The surface that this antibody Fv covers on the DUF2187 domain-containing protein from Oenococcus is made mostly of loops and strands. It takes in the N-terminal segment and several later stretches of the chain, mixing hydrophobic side chains with acidic and basic ones. All structures and binding outcomes described here are computed predictions, not measurements.

The target sequence is: MPLKPNELAEQNSRFRVGDVLLAEPYGGLQHPITGQVERIYEHSLLIEITDNQKDDQITVTEMNHRAVVPMDSVEIIKRGPKPKKTETDDDA

The starting Fv is: VH: QVQLQESGPGLVKPSETLSLTCTVSGGSISNYDWSWVRQPPGKGLEWIGYIDDEERTNYNPSLKSRLTISVDMSKSQFSLTLSSATAADTAVYYCARLDFYKMALGLAYWGQGTLVTVSS VL: DIVMTQSPLSLPVTPGEPASISCRSSQSVVSSKNFIYLAWYLQKPGQSPQLLIYLASLQVSGVPDRFSGSGSGTDFTLKISRVEAEDVGVYYCMQYLQLPLTFGQGTRLEIK

Predicted structure:
Amino acid sequence: MPLKPNELAEQNSRFRVGDVLLAEPYGGLQHPITGQVERIYEHSLLIEITDNQKDDQITVTEMNHRAVVPMDSVEIIKRGPKPKKTETDDDA
Amino acid sequence: QVQLQESGPGLVKPSETLSLTCTVSGGSISNYDWSWVRQPPGKGLEWIGYIDDEERTNYNPSLKSRLTISVDMSKSQFSLTLSSATAADTAVYYCARLDFYKMALGLAYWGQGTLVTVSS
Amino acid sequence: DIVMTQSPLSLPVTPGEPASISCRSSQSVVSSKNFIYLAWYLQKPGQSPQLLIYLASLQVSGVPDRFSGSGSGTDFTLKISRVEAEDVGVYYCMQYLQLPLTFGQGTRLEIK
């Protein structure tokens, strides 16, 4: 995950709903995909597939644009929104 | 589809400030990172810097001391200033959208480029 | 800074024949999760650069299948299986693993 120091540090943090990630090919997929985290399980993530290579289009349609991917096969490229709490905002 | 267009003076005198604006249309300026790249005539590409959706900037260290990138969300524009211009700053300047968070494309959408000449 | 070095710098090709362009990085452009942050661009005469390949091997939508990228670590290759006249221009590799973003010096592809 290039280019933003805080995003590099966050590669080692827990996943959030809304995280956008790259995932290695899984199941019948031939190429890496891009997806957004919908649910977090113990060792895996449910993602909505938001980008895929042409060769995988039939497979992605058959998967209903959803995949369950192992946590160790993904790279976060954008963090989802922070959970709301009573603390200060982080907007600059 | 998103379109980017550079604008600004094509001629800048040495020691003065080079100033350019990129106007973004056909898409949102928020939630994206916005970059400048330059290309001296007949030479290769040099990344200048970007501004992100939190208005944080990251600059090429080679230019950092003279460089400011800013964004005006209300006008869907982002801008470049490079102070103390020299002949070495003569280049075609491109604005480009930096895509990390949808598909990790890098610099996927580019403007047409504008030549800026630094000359007496 | 990660230095990107391309070879050859000039590549004359007969139409219909394959072409191969090499890019070497001064350090790895592979993330700890094995994603390869390397892109290839074509700048046709008088035009802005256009993205062809990202993440070393993935094609951008609309890019002809004759373009393919491969490699890992520090050594990368762009291949054109059959060069067409419209492929003329300067090809650049770029790493986007870390800042500053850095480009190779370019490979000029020309028709013999």

Numbering runs sequentially along each chain and follows no antibody scheme. At the outset, the heavy chain meets target L3, K4, D51 and K78, while the light chain lies over target P2, L22 to E24, D51, Q53, V74 and E75. Each mutant is built on, and compared with, the best design so far, called the template.

Think of light L101V as a predicted upgrade to binding. Neither leucine nor valine holds a steady target contact at this CDR-L3 position, so direct contacts do not explain the gain. Elsewhere, heavy F100 replaces heavy Y101 against target K78, and light F35 trades target V74 for P32. This mutant becomes the template.

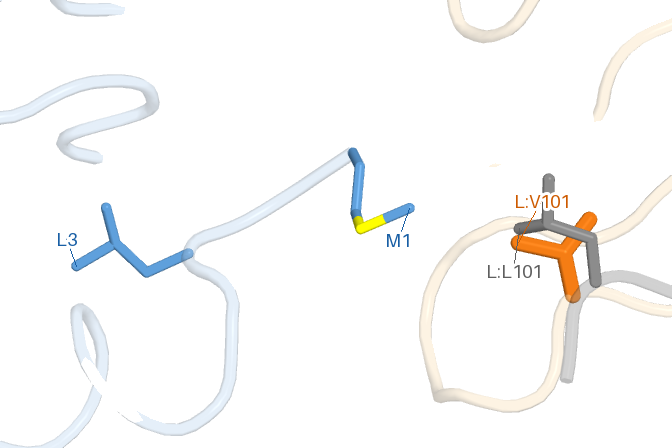
Light L101V is shown with target M1 and L3, with the old side chain gray, the new one orange and the target residues blue. Only one of the repeated predictions is pictured each time, with dashes for its possible hydrogen bonds; some don't hold up in repeat predictions, and the text doesn't count them.

According to the structural model, light Y37I decreases binding to the target. The CDR-L1 tyrosine rests against target M1, P2 and E75 and hydrogen-bonds to E75. Isoleucine, shorter and without a hydroxyl, keeps none of these contacts. The pose shifts, and heavy D33 and D52 lose their salt bridges to target K4.

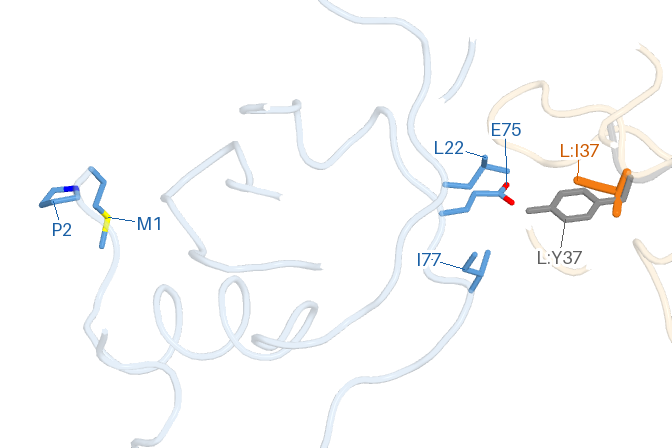
Light Y37I is shown with target M1, P2, L22, E75 and I77.

If heavy M103Q + light Y37V is engineered into the template, the target is expected to find it a looser partner. Heavy M103, in CDR-H3, lies against target P32, I33, T34 and D51, with a backbone hydrogen bond to T34, whereas glutamine only grazes D51. Light V37 gives up the tyrosine's contacts, as isoleucine does. Either swap could account for the decline.

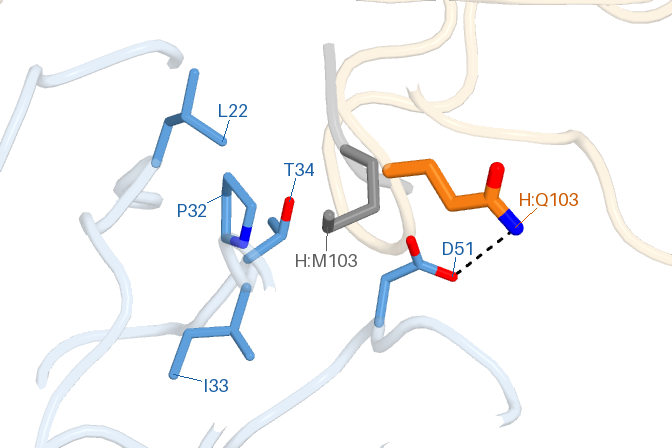
Heavy M103Q is shown with target L22, P32, I33, T34 and D51.

Given heavy D33Y + light S31Y, the binder is predicted to bind far worse. In the template, heavy D33 in CDR-H1 forms a salt bridge with target K4, and light S31 in CDR-L1 hydrogen-bonds to target E75. The mutant cannot be placed reliably on the target. Bulky rings may fit poorly where small polar groups sit, though the two effects cannot be separated.

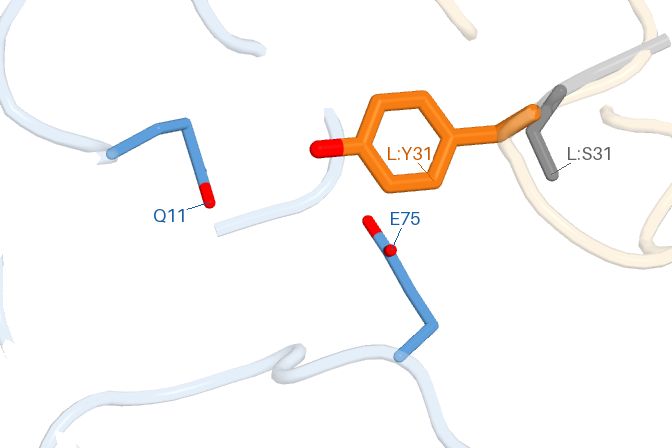
Light S31Y is shown with target Q11 and E75.

For light S31L, the computed direction of binding is downward. Leucine still touches target E75 but cannot donate the serine's hydrogen bond, which suggests that this carboxylate prefers a small polar partner. The pose moves, adding contacts with target E24, T34 and N52 while breaking the heavy-chain salt bridges to target K4.

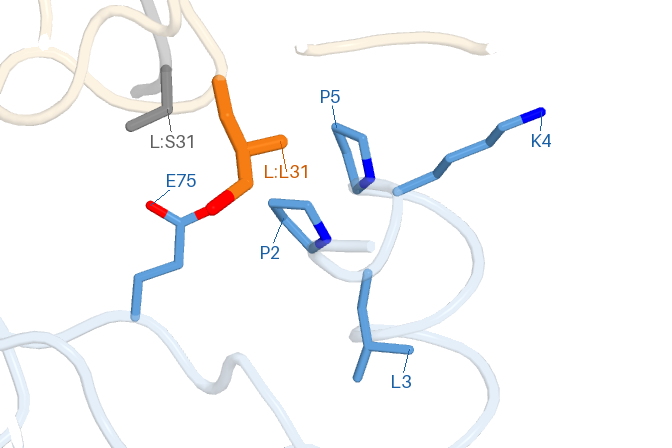
Light S31L is shown with target P2 to P5 and E75.

With heavy D52S + light K33D in place, predicted binding falls steeply. Heavy D52 in CDR-H2 normally pairs with target K4, while light K33 in CDR-L1 lies along target D72 and E75 and hydrogen-bonds to the V74 backbone. No dependable pose emerges for the mutant. Removing a salt bridge and placing an acid among acids are both plausible causes.

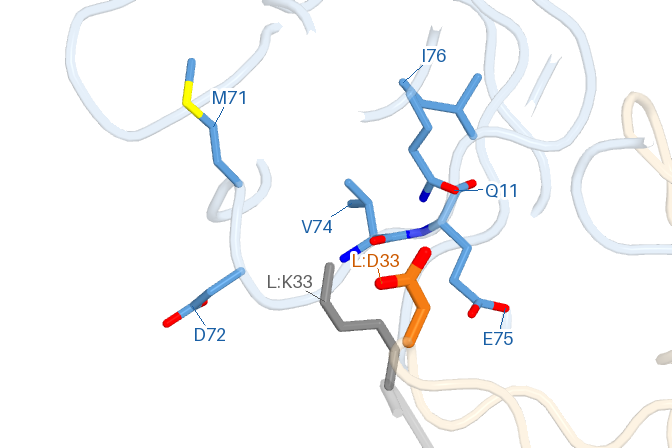
Light K33D, with the mutant laid onto the earlier design's pose, is shown near target D72, V74 and E75.

Heavy N31D is best read as a downgrade to modelled binding. The CDR-H1 asparagine has no lasting contact here, and aspartate only brushes target K78. Although the charges are complementary, the existing salt bridge from heavy D53 to that lysine disappears, as does a hydrogen bond from light Y54 to target Q53.

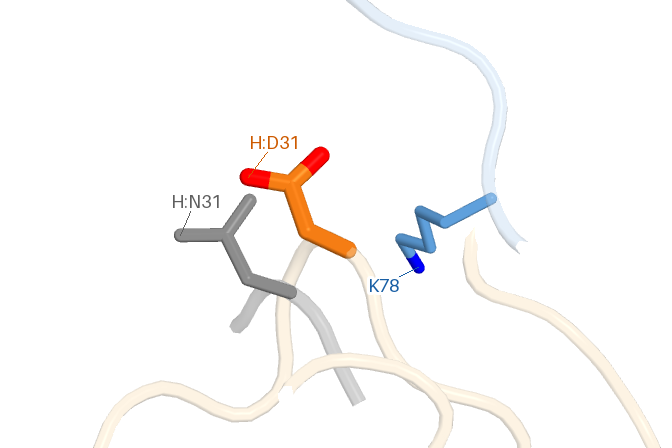
Heavy N31D is shown with target K78.

In the structural model, heavy Y101F leaves binding essentially unaffected. The CDR-H3 tyrosine only skims target T34, T50 and D51. Phenylalanine settles against T50 and forms a backbone hydrogen bond with it, while light L97 picks up target P2. The hydroxyl appears dispensable, but the template keeps its tyrosine.

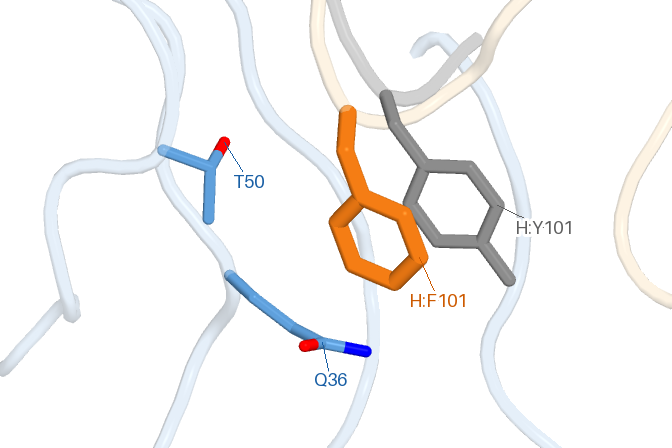
Heavy Y101F is shown with target Q36 and T50.

If light F35Q is built in, the target is predicted to find the Fv a much looser partner. This CDR-L1 phenylalanine spreads across target L22, A23, E24, P32 and E75, and with glutamine the binding pose becomes uncertain. A flexible amide is probably a poor substitute for a broad ring on this partly hydrophobic patch.

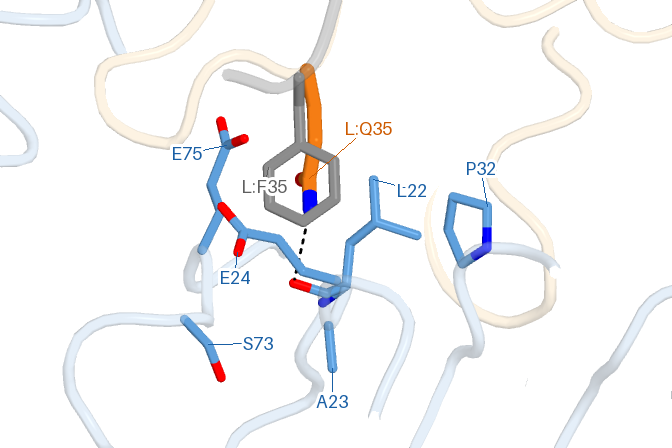
Light F35Q is shown with target L22, A23, E24, P32, S73 and E75.

If the binder is given heavy K102I, it is expected to bind far worse. The CDR-H3 lysine lies against target D51, whereas isoleucine makes only glancing contact with target T34. The salt bridge from heavy D53 to target K78 also goes. The loss of a positive charge beside the target's aspartate may contribute.

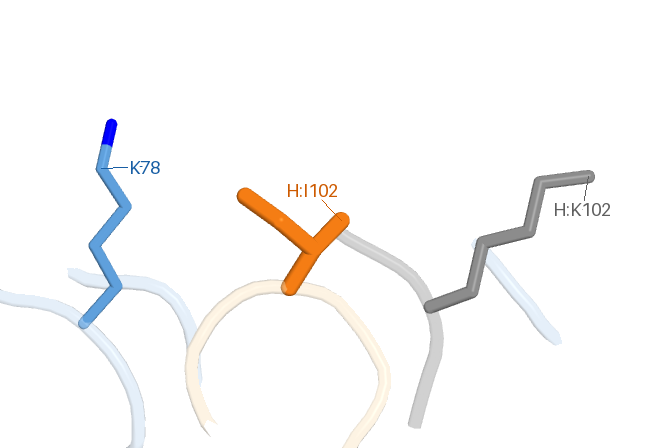
Heavy K102I, with the old binder laid onto the new pose, is shown near target K78.

Think of heavy L98F as an upgrade to computed binding. Leucine at this CDR-H3 position has no stable contact, but the larger ring reaches target L3. Heavy F100 joins it there, and heavy Y101 gains target I77 and a hydrogen bond to K4, although light Y37 lets go of target M1 and P2. Better hydrophobic cover near the N-terminus may explain the gain, and the swap is carried forward.

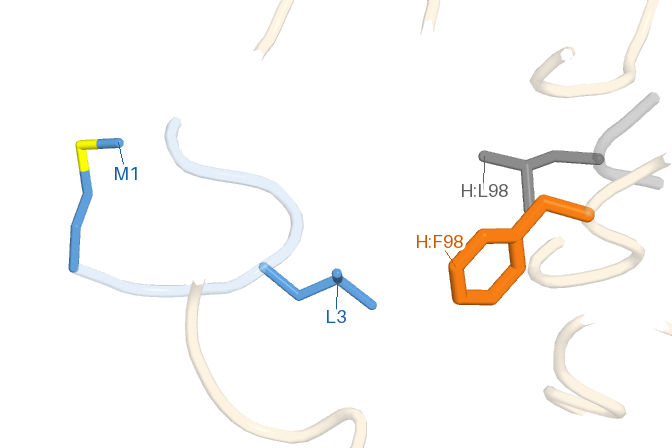
Heavy L98F is shown with target M1 and L3.

According to the model, heavy Y50K decreases binding. The CDR-H2 tyrosine hydrogen-bonds to the backbone of target L3, while lysine finds no consistent partner. Target K4 also loses its salt bridge with heavy D33 and its hydrogen bond with heavy Y101, perhaps because the added positive charge disturbs the site that receives it.

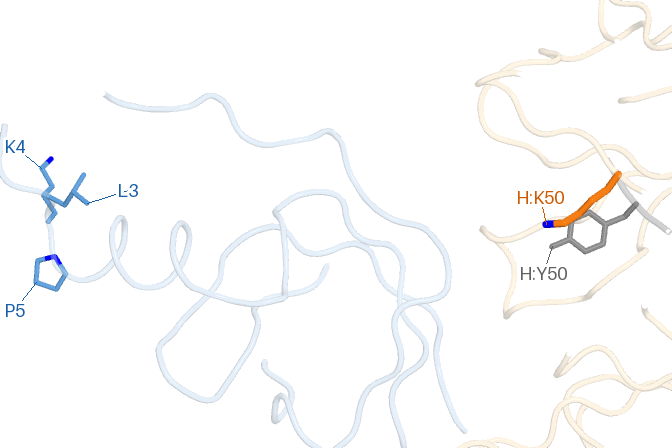
Heavy Y50K is shown with target L3, K4 and P5.

Engineering in heavy N31K + F100A makes the Fv a looser partner in the prediction. In this template heavy N31 hydrogen-bonds to target K78, which the like-charged lysine scarcely reaches. Heavy F100 covers target L3, K4, L8 and I77, whereas alanine meets I77 and K78. Heavy K102 also loses a salt bridge with target D51. Neither swap can be blamed alone.

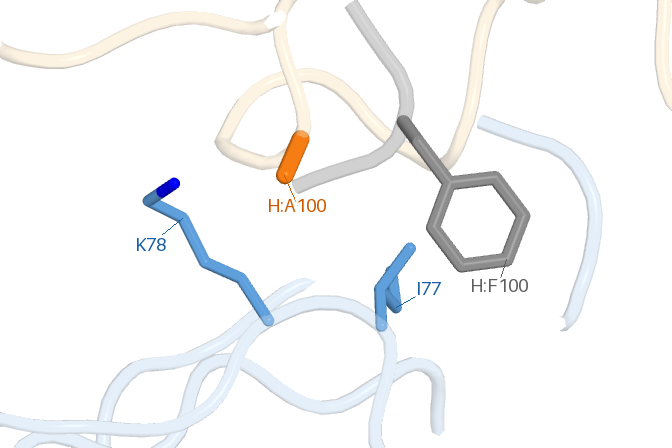
Heavy F100A, with the old binder laid onto the new pose, is shown near target I77 and K78.

Given heavy M103R, the binder is predicted to bind better. Methionine touches target I33, T34 and D51, and arginine retains only D51. Heavy K102 releases that aspartate, light Y54 gains a hydrogen bond to it, and heavy A104 comes against target L22. Arginine plausibly takes over as the aspartate's positive partner. This mutant is the new template.

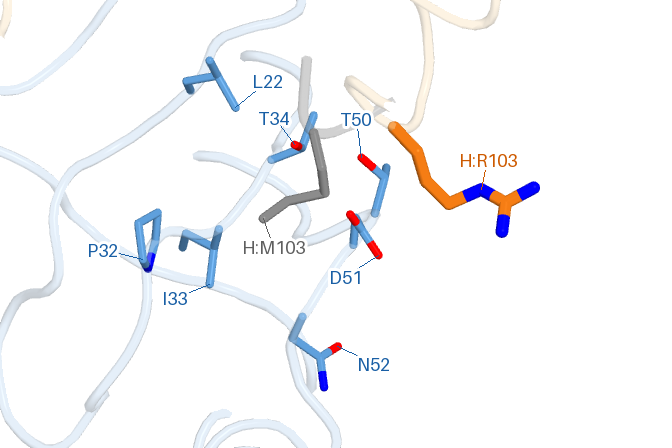
Heavy M103R is shown with target L22, P32 to T34 and T50 to N52.

For light K33Q, the direction of predicted binding is sharply downward. Lysine lies against target V74 and E75, while glutamine keeps only E75, and heavy D52 loses its salt bridge to target K4. Like the earlier mutant containing aspartate here, this suggests that the acidic patch favors a positive side chain.

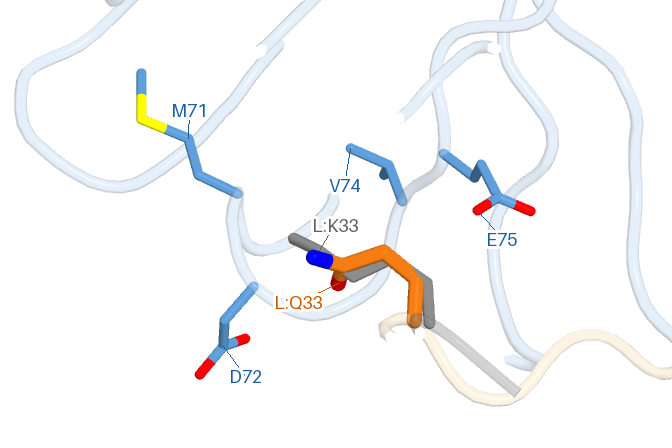
Light K33Q is shown with target M71, D72, V74 and E75.

With heavy Y50T + Y101G in place, modelled binding rises. In the template, heavy Y50 rests on target M1 and heavy Y101 on target K78. Threonine holds no steady contact, and glycine only skims target V20, I77 and K78. Heavy F98 regains target L3, while heavy D52 parts from target K4. Shedding bulk may help the loops settle, but the contacts offer little explanation and neither swap is tested alone. Both enter the template.

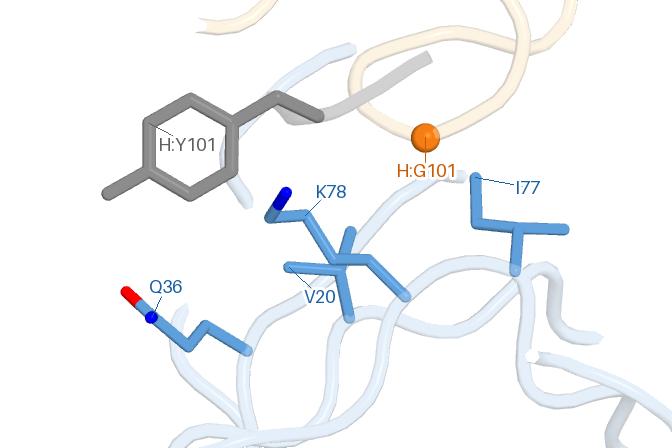
Heavy Y101G is shown with target V20, Q36, I77 and K78.

Light L58F amounts to a large downgrade to predicted binding. The CDR-L2 leucine touches target P32 and Q53, but phenylalanine keeps only P32, and heavy A104 comes away from target L22. The rigid ring may be too large to let the surfaces close.

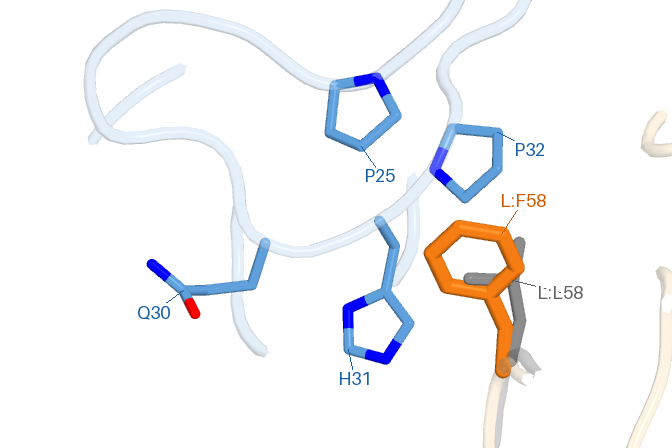
Light L58F, with the old binder laid onto the new pose, is shown near target P25, Q30, H31 and P32.

According to the structural model, heavy F100I leaves binding about the same. Phenylalanine lies against target K4, L8 and I77, whereas isoleucine hardly reaches I77, and heavy F98 loses target L3. The contacts do not explain why these losses are tolerated. The template keeps its phenylalanine.

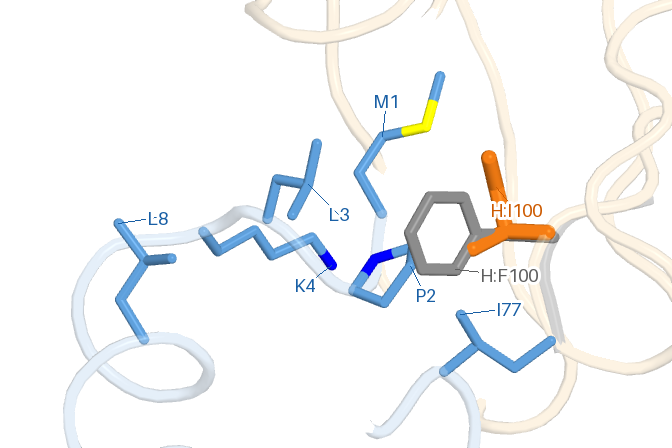
Heavy F100I is shown with target M1 to K4, L8 and I77.

The best design overall carries heavy Y50T + L98F + Y101G + M103R and light L101V. It is predicted to bind far better than the starting Fv, and its interface is modelled with confidence.

Its sequence is: VH: QVQLQESGPGLVKPSETLSLTCTVSGGSISNYDWSWVRQPPGKGLEWIGTIDDEERTNYNPSLKSRLTISVDMSKSQFSLTLSSATAADTAVYYCARFDFGKRALGLAYWGQGTLVTVSS VL: DIVMTQSPLSLPVTPGEPASISCRSSQSVVSSKNFIYLAWYLQKPGQSPQLLIYLASLQVSGVPDRFSGSGSGTDFTLKISRVEAEDVGVYYCMQYLQLPVTFGQGTRLEIK

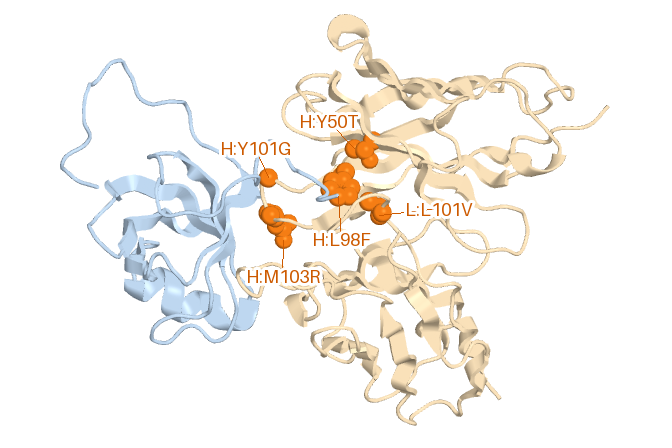
The final complex is shown with the target pale blue, the binder pale orange and the side chains that differ from the start as orange spheres.

The predictions favor a binder that surrounds target E75 with a small hydrogen-bond donor at light 31, a positive side chain at light 33 and a tyrosine at light 37. Beside them, a phenylalanine at light 35 covers target L22 to E24, and a leucine at light 58 fits against target P32 and Q53. The heavy chain supplies complementary charges: in the final model, heavy D33, D53 and R103 form salt bridges with target K4, K78 and D51, respectively. Lysine is preferred to isoleucine at heavy 102, at least before the neighboring arginine is present.

Near target L3 and I77, the predictions favor an aromatic ring at heavy 98 and accept either phenylalanine or isoleucine at heavy 100. Smaller residues are favored at light 101 and, as a pair, at heavy 50 and 101, despite making little direct contact. The changes to avoid are stripping CDR-L1 of its rings, its hydrogen-bond donors or its positive charge, enlarging light 58 to phenylalanine, and adding charges at heavy 31 or 50, where they appear to unsettle existing salt bridges.